# Reshaping a nanobody against an OmpA-like domain

A tyrosine projects from a helix of the target, an OmpA-like domain-containing protein from Pseudomonadota. Its aromatic ring, flanked by nonpolar and charged side chains, is the landmark of the site our nanobody faces.

Target sequence: MIAVGHTDSVGSDAYNEKLSVKRSEAVKAYLADKGIDASKIYTEGKGEKQPVADNKSADGRAQNRRVEIEVVGTRAK

Starting nanobody: QVQLQESGGGTVQPGGSLKLSCSAAPEIAQEALDMGWFRQAPGQEREFVAGILWIIGAPYYADSVKGRFTISRDNAMNAVYLQMNSVKAEDTAVYYCAAALNGILARRPEEYDYWGQGTQVTVSS

Computed backbone of the complex, before any changes:
Amino acid sequence: MIAVGHTDSVGSDAYNEKLSVKRSEAVKAYLADKGIDASKIYTEGKGEKQPVADNKSADGRAQNRRVEIEVVGTRAK
Amino acid sequence: QVQLQESGGGTVQPGGSLKLSCSAAPEIAQEALDMGWFRQAPGQEREFVAGILWIIGAPYYADSVKGRFTISRDNAMNAVYLQMNSVKAEDTAVYYCAAALNGILARRPEEYDYWGQGTQVTVSS
């Protein structure tokens, strides 16, 4: 599985890239603490570059601050 | 300036319930990886109570409060809560809200960068 971190648009690209990685690593640590094999958890940070909501509103920014879990190889291609 | 502000402290009977709230400044809520509750009784060091991995709202607890206390968050309000159930005399303390910018499942006070002023909880019969 891949934990993919995201931010809203507040702050620099470099700052948000680092924050998104930190978020994905924190989620990985939590999943490992719950018994998932850490060697099968990959992390990725996308910074602010993949919004799912409008960054102009507080609600949209809250939705963009997220970690998404991608499950790899669960189905035939 | 106030970064974290606790409320909801007071006196409660043994076996009773009390809910603490912590309001985080928006910049703290955005940057923190972990938020948590600590407590300090007179003459003792600050003790970890409960933490929450902020981005997903995932809780973790000290063994002494598991099953009795619940930490939660409100992402829209930048708030962290501590629901205290089945309280004991040993839970009497000043309770502090804290935020860790770089902690991962942080449990030690030195891992937390911001602290509230504290709210008193007194368990008395």
């Amino acid at each position: 599985m891949i934990a993919v971190g995201h931010t809203d648009s507040v702050g620099s690209d470099a700052y948000n890239e680092k924050l998104s990685v930190k978020r994905s690593e924190a989620v990985k640590a939590y999943l490992a603490d719950k018994g998932i094999d850490a060697s099968k958890i990959y992390t990725e940070g996308k910074g602010e570059k993949q919004p799912v909501a409008d960054n102009k509103s507080a609600d949209g920014r809250a939705q963009n601050r997220r970690v998404e879990i991608e499950v790899v190889g669960t189905r035939a291609k | 300036q106030v970064q974290l502000q606790e409320s909801g402290g007071g006196t409660v009977q043994p076996g009773g319930s009390l809910k603490l709230s912590c309001s985080a400044a928006p910049e703290i809520a955005q940057e923190a990886l972990d938020m948590g509750w600590f407590r300090q009784a007179p003459g003792q060091e600050r003790e970890f109570v409960a933490g929450i991995l902020w981005i997903i709202g995932a809780p973790y607890y000290a063994d002494s409060v598991k099953g009795r206390f619940t930490i939660s968050r409100d992402n829209a309000m930048n708030a962290v809560y501590l629901q205290m159930n089945s309280v004991k005399a040993e839970d009497t303390a000043v309770y502090y809200c804290a935020a860790a910018l770089n902690g991962i499942l942080a449990r030690r006070p030195e891992e937390y960068d911001y602290w509230g002023q504290g709210t008193q909880v007194t368990v008395s019969s």

All structures and binding effects here are predicted by computer, not measured at the bench. Numbering runs sequentially along each chain, following no antibody scheme. Substitutions are always in the binder, and each mutant is built from, and compared with, the best design so far.

## L33W + I55L + I56M + P59A

Binder Leu33, in CDR1, rests on target Lys22. In CDR2, Ile55 contacts target Arg23, Arg65, Arg66 and Val67, Ile56 meets target Val27 and Tyr30, and Pro59 grazes that tyrosine. Once these substitutions are introduced, the predicted interaction weakens sharply. No reliable binding pose emerges, so the cause cannot be traced.

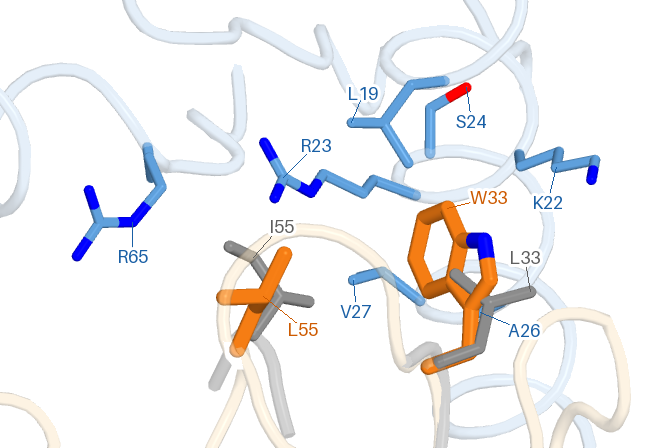
I55L and L33W near target Lys22, Arg23 and Arg65, overlaid on the earlier pose, with old side chains gray, new ones orange and target residues blue. Each close-up shows one of several predicted models, with close polar atoms joined by dashes; only those that persist from model to model count as bonds in the text.

## L33Q + L53E + L101W

Binder Leu33 and, marginally, Leu101 of CDR3 touch target Lys22, while Leu53 of CDR2 covers target Ala26, Val27 and Tyr30. Modeling suggests that the mutant loses much of its affinity. Its placement is uncertain, but burying glutamate against a nonpolar patch is a plausible cost.

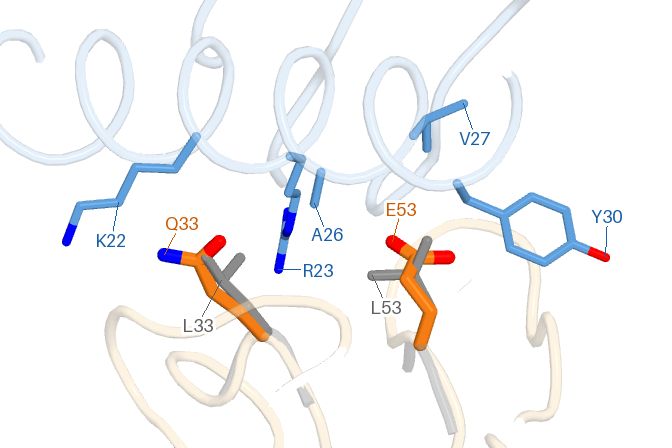
L33Q and L53E near target Lys22, Ala26 and Tyr30, overlaid on the earlier pose.

## A58W

Binder Ala58, in CDR2, touches only target Tyr30. Under A58W, predicted affinity moves upward. The indole reaches target Val27, Tyr30, Leu31 and Ile69, probably burying nonpolar surface that a methyl group leaves exposed. Binder Ile56 releases the tyrosine, and the Pro59 backbone now hydrogen-bonds to it. This becomes the best design so far.

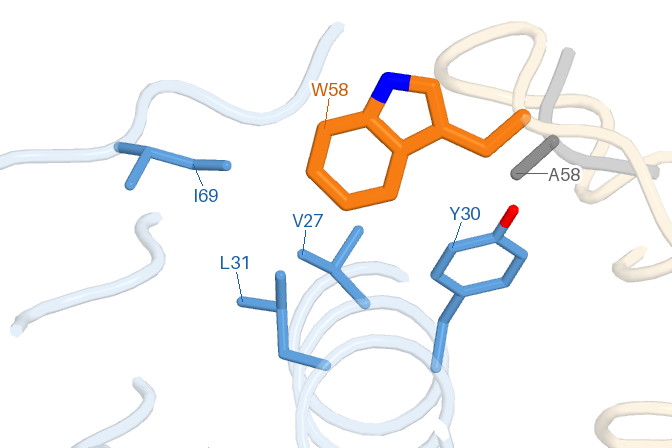
A58W with target Val27, Tyr30, Leu31 and Ile69.

## L105Y

Binder Leu105, in CDR3, lies against target Tyr30 and Asp33. Owing to L105Y, the modeled complex weakens greatly. Yet the tyrosine keeps both contacts and hydrogen-bonds to target Asp33, while binder Gln30 gains target Val10. The contacts do not explain the loss, and leucine stays.

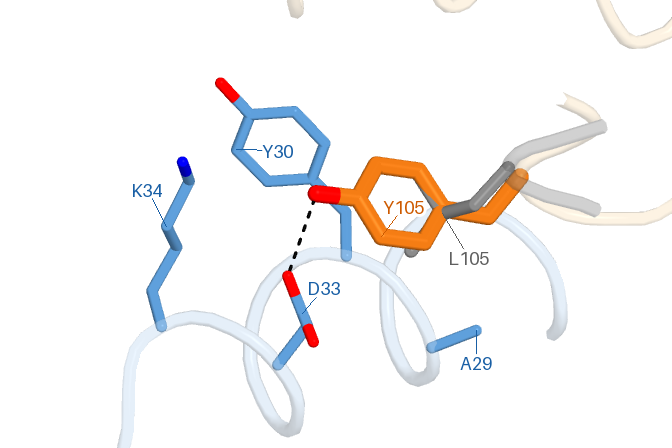
L105Y with target Ala29, Tyr30 and Asp33.

## W58S

Binder Trp58 spans target Val27, Tyr30, Leu31 and Ile69. Once serine replaces it, the computed interaction weakens sharply. Serine retains only target Tyr30, and the Pro59 backbone bond disappears. Binder Ile56 returns to the tyrosine and the Leu101 backbone bonds to target Lys22, but these apparently cannot replace the broad nonpolar contact. Tryptophan stays.

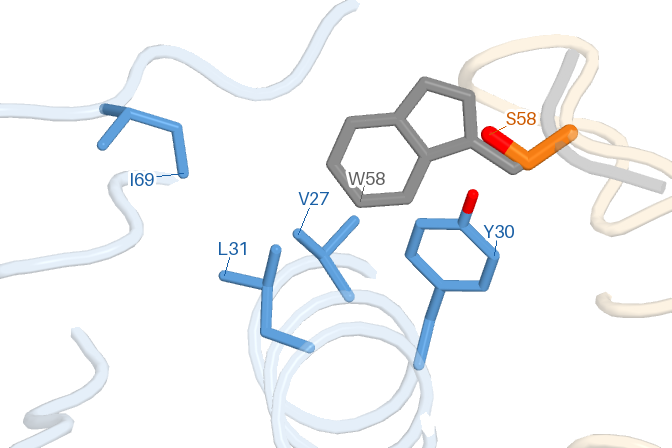
W58S with target Val27, Tyr30, Leu31 and Ile69.

## L33I + L53V + I56P + L105Y

Binder Leu33 contacts target Lys22; Leu53, target Ala26, Val27 and Tyr30; Ile56, target Val27; and Leu105, target Tyr30 and Asp33. Modeling suggests that the mutant gains affinity, and it becomes the best design so far.

Ile33 and Pro56 keep their partners, Val53 gives up target Val27, and Tyr105 adds target Ala29 and a hydrogen bond to Asp33. Binder Asn75 and the Leu101 backbone bond to target Arg65 and Lys22, respectively, and binder Ile104 reaches target Glu25. Contacts with target Val67 and Ile69 lapse. L105Y was unfavorable alone, so its accompanying substitutions matter, perhaps by letting the loops settle differently.

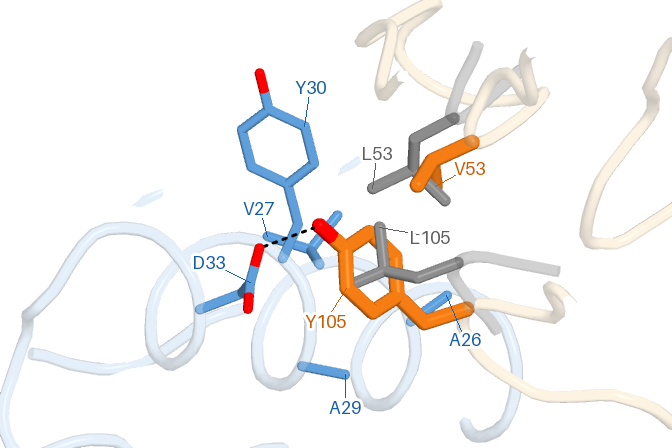
L105Y and L53V with target Ala26, Ala29, Tyr30 and Asp33.

## I33V + I55A + R107Q

Binder Ile33 rests on target Lys22, Ile55 lies against target Arg23, Arg65 and Arg66, and Arg107 of CDR3 forms a salt bridge with target Asp33. Under these substitutions, predicted affinity drops steeply. The binder shifts: Val33 loses steady contact, Ala55 lands on target Tyr30, and Gln107 skims target Tyr15. Removing both bulk and charge probably loosens the original anchoring.

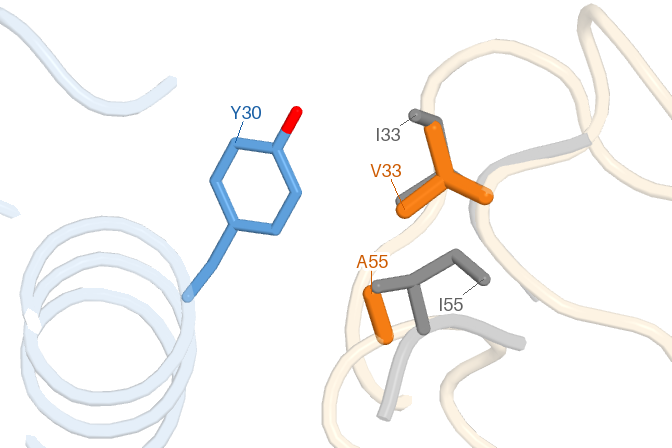
I55A and I33V with target Tyr30, the old binder overlaid on the new pose.

## I33L + I55V + L101Y

Binder Ile33 and the Leu101 backbone engage target Lys22, while Ile55 meets target Arg23, Arg65 and Arg66. Owing to these substitutions, the modeled complex weakens greatly. Leu33 and Val55 keep their partners, Leu33 adding target Arg23, but Tyr101 has no lasting contact. Polar links to target Asp8, Arg65 and Asp33 also vanish, which may account for the decline.

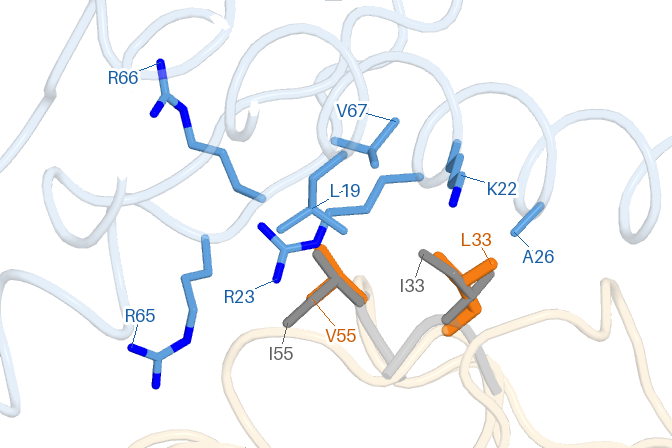
I55V and I33L with target Lys22, Arg23, Arg65 and Arg66.

## I33Q + I55H + L101Y + Y105E

Binder Ile33 and Leu101 again start at target Lys22, Ile55 at the arginine cluster, and Tyr105 at target Ala29, Tyr30 and Asp33. Once these substitutions are introduced, the predicted interaction weakens drastically, leaving no dependable pose. Polar replacements for both isoleucines could spoil packing, and Glu105 could repel target Asp33.

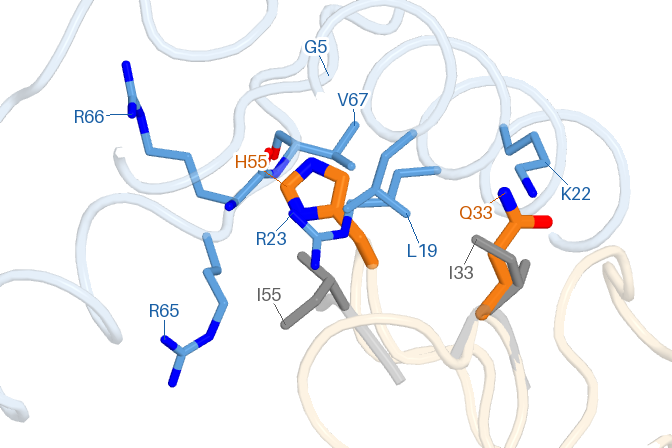
I55H and I33Q near target Lys22, Arg23 and Arg65, overlaid on the earlier pose.

## I33L + I55L + Y105R + R107Y

Binder Ile33 touches target Lys22 and Ile55 the arginines, while Tyr105 and Arg107 both bond to target Asp33. Modeling suggests a large loss of affinity. Both leucines still pack, and Arg105 takes over the salt bridge as Tyr107 retreats. Binder Pro56 loses target Val27, however, and Asn75 loses target Arg65. Preserving the charge pair is apparently not enough.

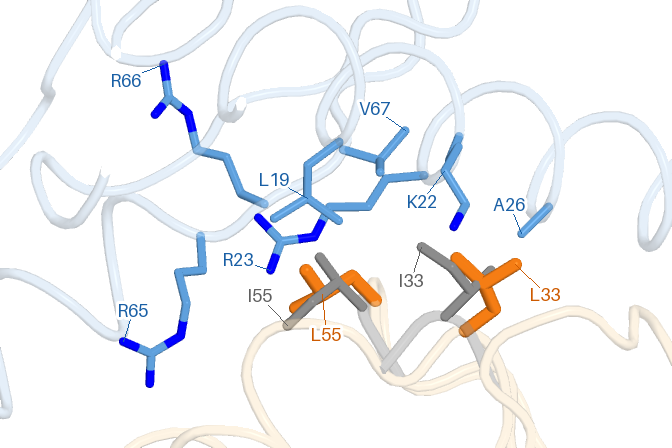
I55L and I33L with target Lys22, Arg23, Ala26 and Arg65.

## W58Y + N102A + R107G

Binder Trp58 covers target Val27, Tyr30 and Leu31, Asn102 of CDR3 hydrogen-bonds to target Lys22, and Arg107 pairs with target Asp33. Under these substitutions, computed affinity moves far downward. Tyr58 misses target Leu31, and neither Ala102 nor Gly107 holds a contact. Reduced nonpolar coverage and lost polar bonds may both contribute.

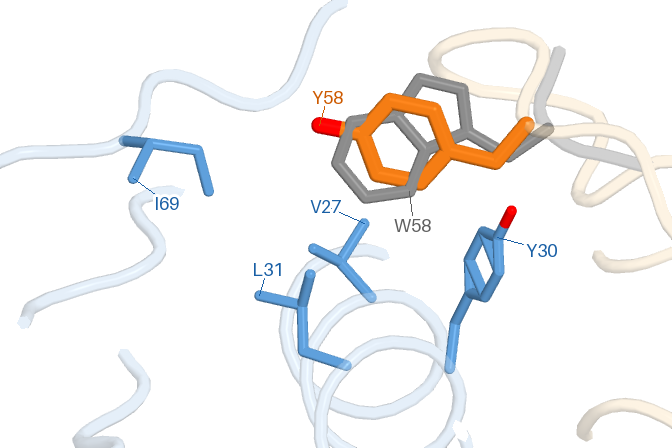
W58Y with target Val27, Tyr30 and Leu31.

## D34E + P59D + N102L + Y105R

Binder Asp34, in CDR1, brushes target Ala26. The Pro59 backbone, Asn102 and Tyr105 hydrogen-bond to target Tyr30, Lys22 and Asp33, respectively. Owing to these substitutions, the predicted complex weakens greatly. Of the new residues, only Leu102 stays in contact, against target Lys22. Binder Arg107 also loses its salt bridge, suggesting that CDR3 has loosened.

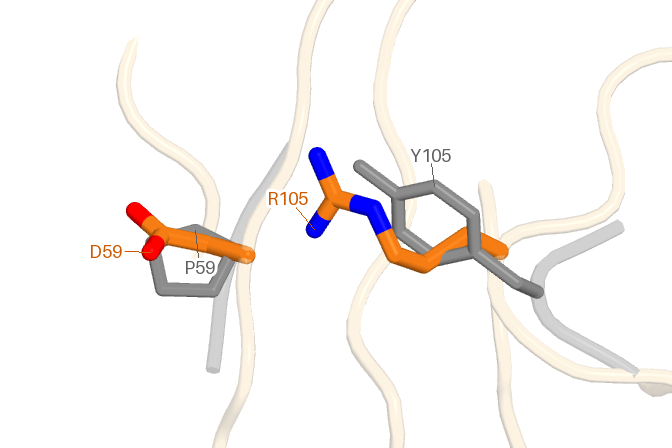
Y105R and P59D, the old binder overlaid on the new pose, with no target residue near enough to draw.

## Q30I

Binder Gln30, in CDR1, hydrogen-bonds to target Asp8 and, through its backbone, to target Arg23. Once isoleucine is introduced, the predicted interaction weakens sharply, and no trustworthy pose remains. A nonpolar side chain that branches close to the backbone may fit this polar edge poorly. Glutamine stays.

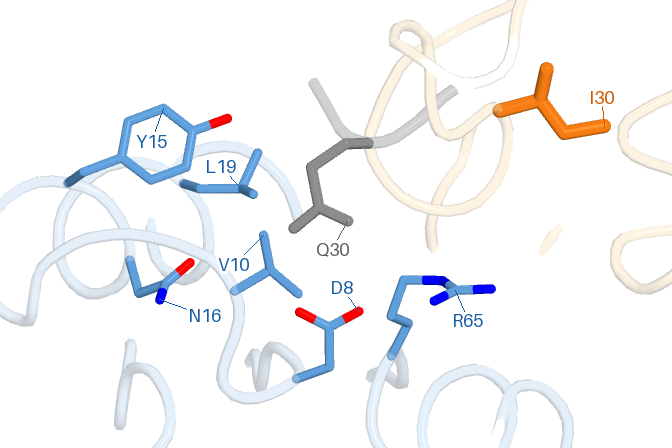
Q30I near target Asp8, Val10 and Tyr15, overlaid on the earlier pose.

## Q30R + E31L + P56V

Binder Gln30 bonds to target Asp8 and Arg23, neighboring Glu31 leans on target Tyr15, and Pro56 touches target Val27. Modeling suggests that the mutant gains affinity, making it the best design so far.

Arg30 keeps the backbone bond and lies against target Val10 without bonding to Asp8, so that bond is dispensable here. Leu31 and Val56 retain their partners, and Ile55 regains target Val67, while binder Asn75 and Leu101 lose their hydrogen bonds. Leucine may suit the ring of target Tyr15 better than glutamate does, though no substitution can be credited alone.

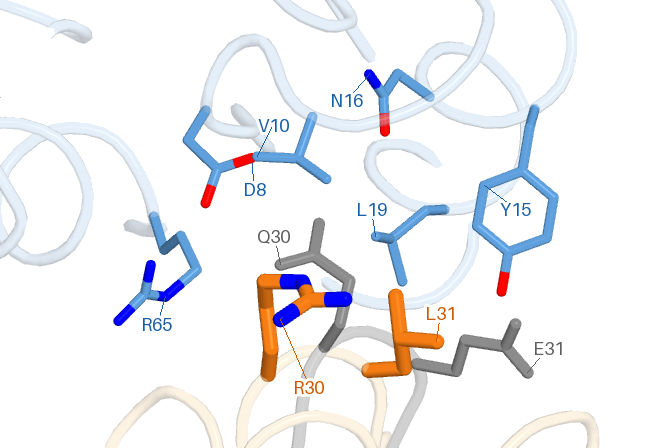
Q30R and E31L with target Asp8, Val10 and Tyr15.

## N102D

Binder Asn102 hydrogen-bonds to target Lys22. Under N102D, predicted affinity hardly moves. Aspartate forms a salt bridge, and the Leu101 backbone bond returns, but the cost of stripping water from the charges may cancel the benefit. Asparagine is retained.

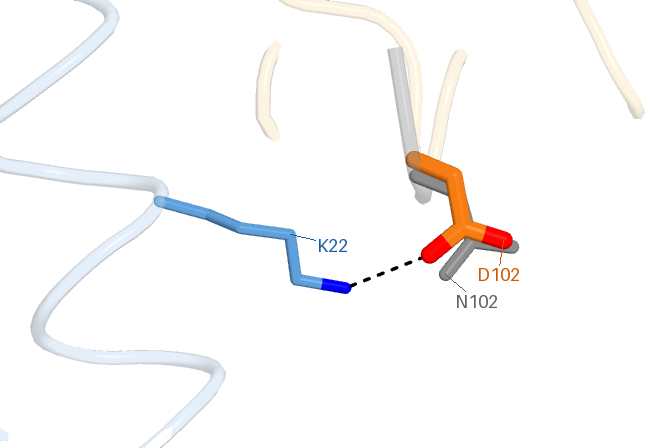
N102D with target Lys22.

## I55W + W58S + Y105R

Binder Ile55 contacts the target's arginine cluster and Val67, while Trp58 and Tyr105 both lie against target Tyr30. Owing to these substitutions, the computed complex weakens drastically and has no credible pose. W58S was costly alone, and crowding at position 55 may add to the damage.

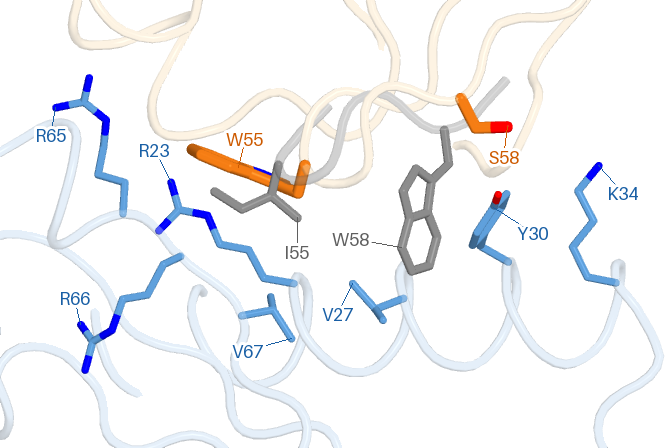
I55W and W58S near target Arg23, Tyr30 and Arg65, overlaid on the earlier pose.

## R30Q + I33L + V56I + W58A

Binder Arg30 touches target Val10 and Arg23, Ile33 meets target Lys22, and Val56 and Trp58 share target Val27. Once these starting residues are restored, the predicted interaction weakens sharply, with no well-defined pose. Losing the indole is a likely contributor, and the retained substitutions may depend on those reversed.

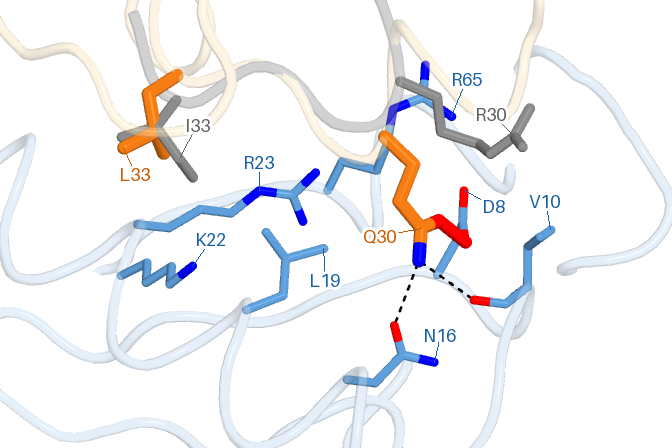
R30Q and I33L near target Val10, Lys22 and Arg23, overlaid on the earlier pose.

## What the target wants

The best design overall carries Q30R + E31L + L33I + L53V + I56V + A58W + L105Y. It is predicted to bind far better than the starting nanobody, with a confidently modeled interface.

Final nanobody: QVQLQESGGGTVQPGGSLKLSCSAAPEIARLAIDMGWFRQAPGQEREFVAGIVWIVGWPYYADSVKGRFTISRDNAMNAVYLQMNSVKAEDTAVYYCAAALNGIYARRPEEYDYWGQGTQVTVSS

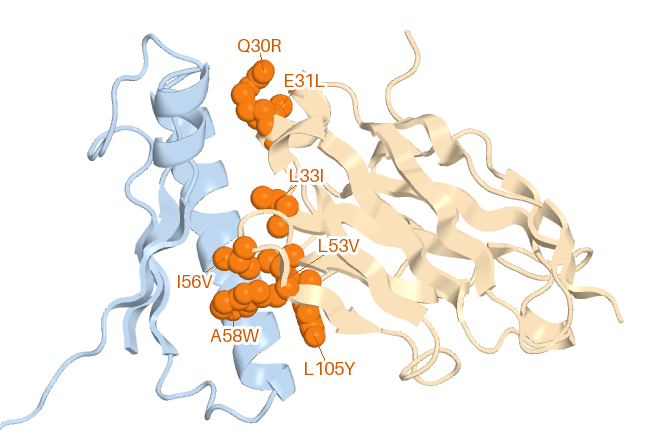
The final complex, target pale blue and binder pale orange, with side chains that differ from the start as orange spheres.

The predictions favor nonpolar coverage around target Tyr30. The clearest evidence is for tryptophan at binder position 58, which also reaches target Val27 and Leu31. Compact aliphatic residues at 53 and 56 complete this patch. Binder Ile33 and Ile55 lie against the target's lysine and arginines, whose long stems offer nonpolar surface. Every mutant that replaces Ile55 fares much worse, although none changes it alone.

Around this core, the models favor binder Arg30 and Leu31 at target Val10 and Tyr15, asparagine or aspartate at 102 facing target Lys22, and Arg107 opposite target Asp33. Binder Tyr105 also bonds to that aspartate, but is favored only alongside other substitutions.

The predictions argue against shrinking position 58 or placing isoleucine at 30 and, less directly, against polar replacements in the core or removal of the CDR3 polar bonds. An added hydrogen bond or salt bridge does not by itself promise higher predicted affinity.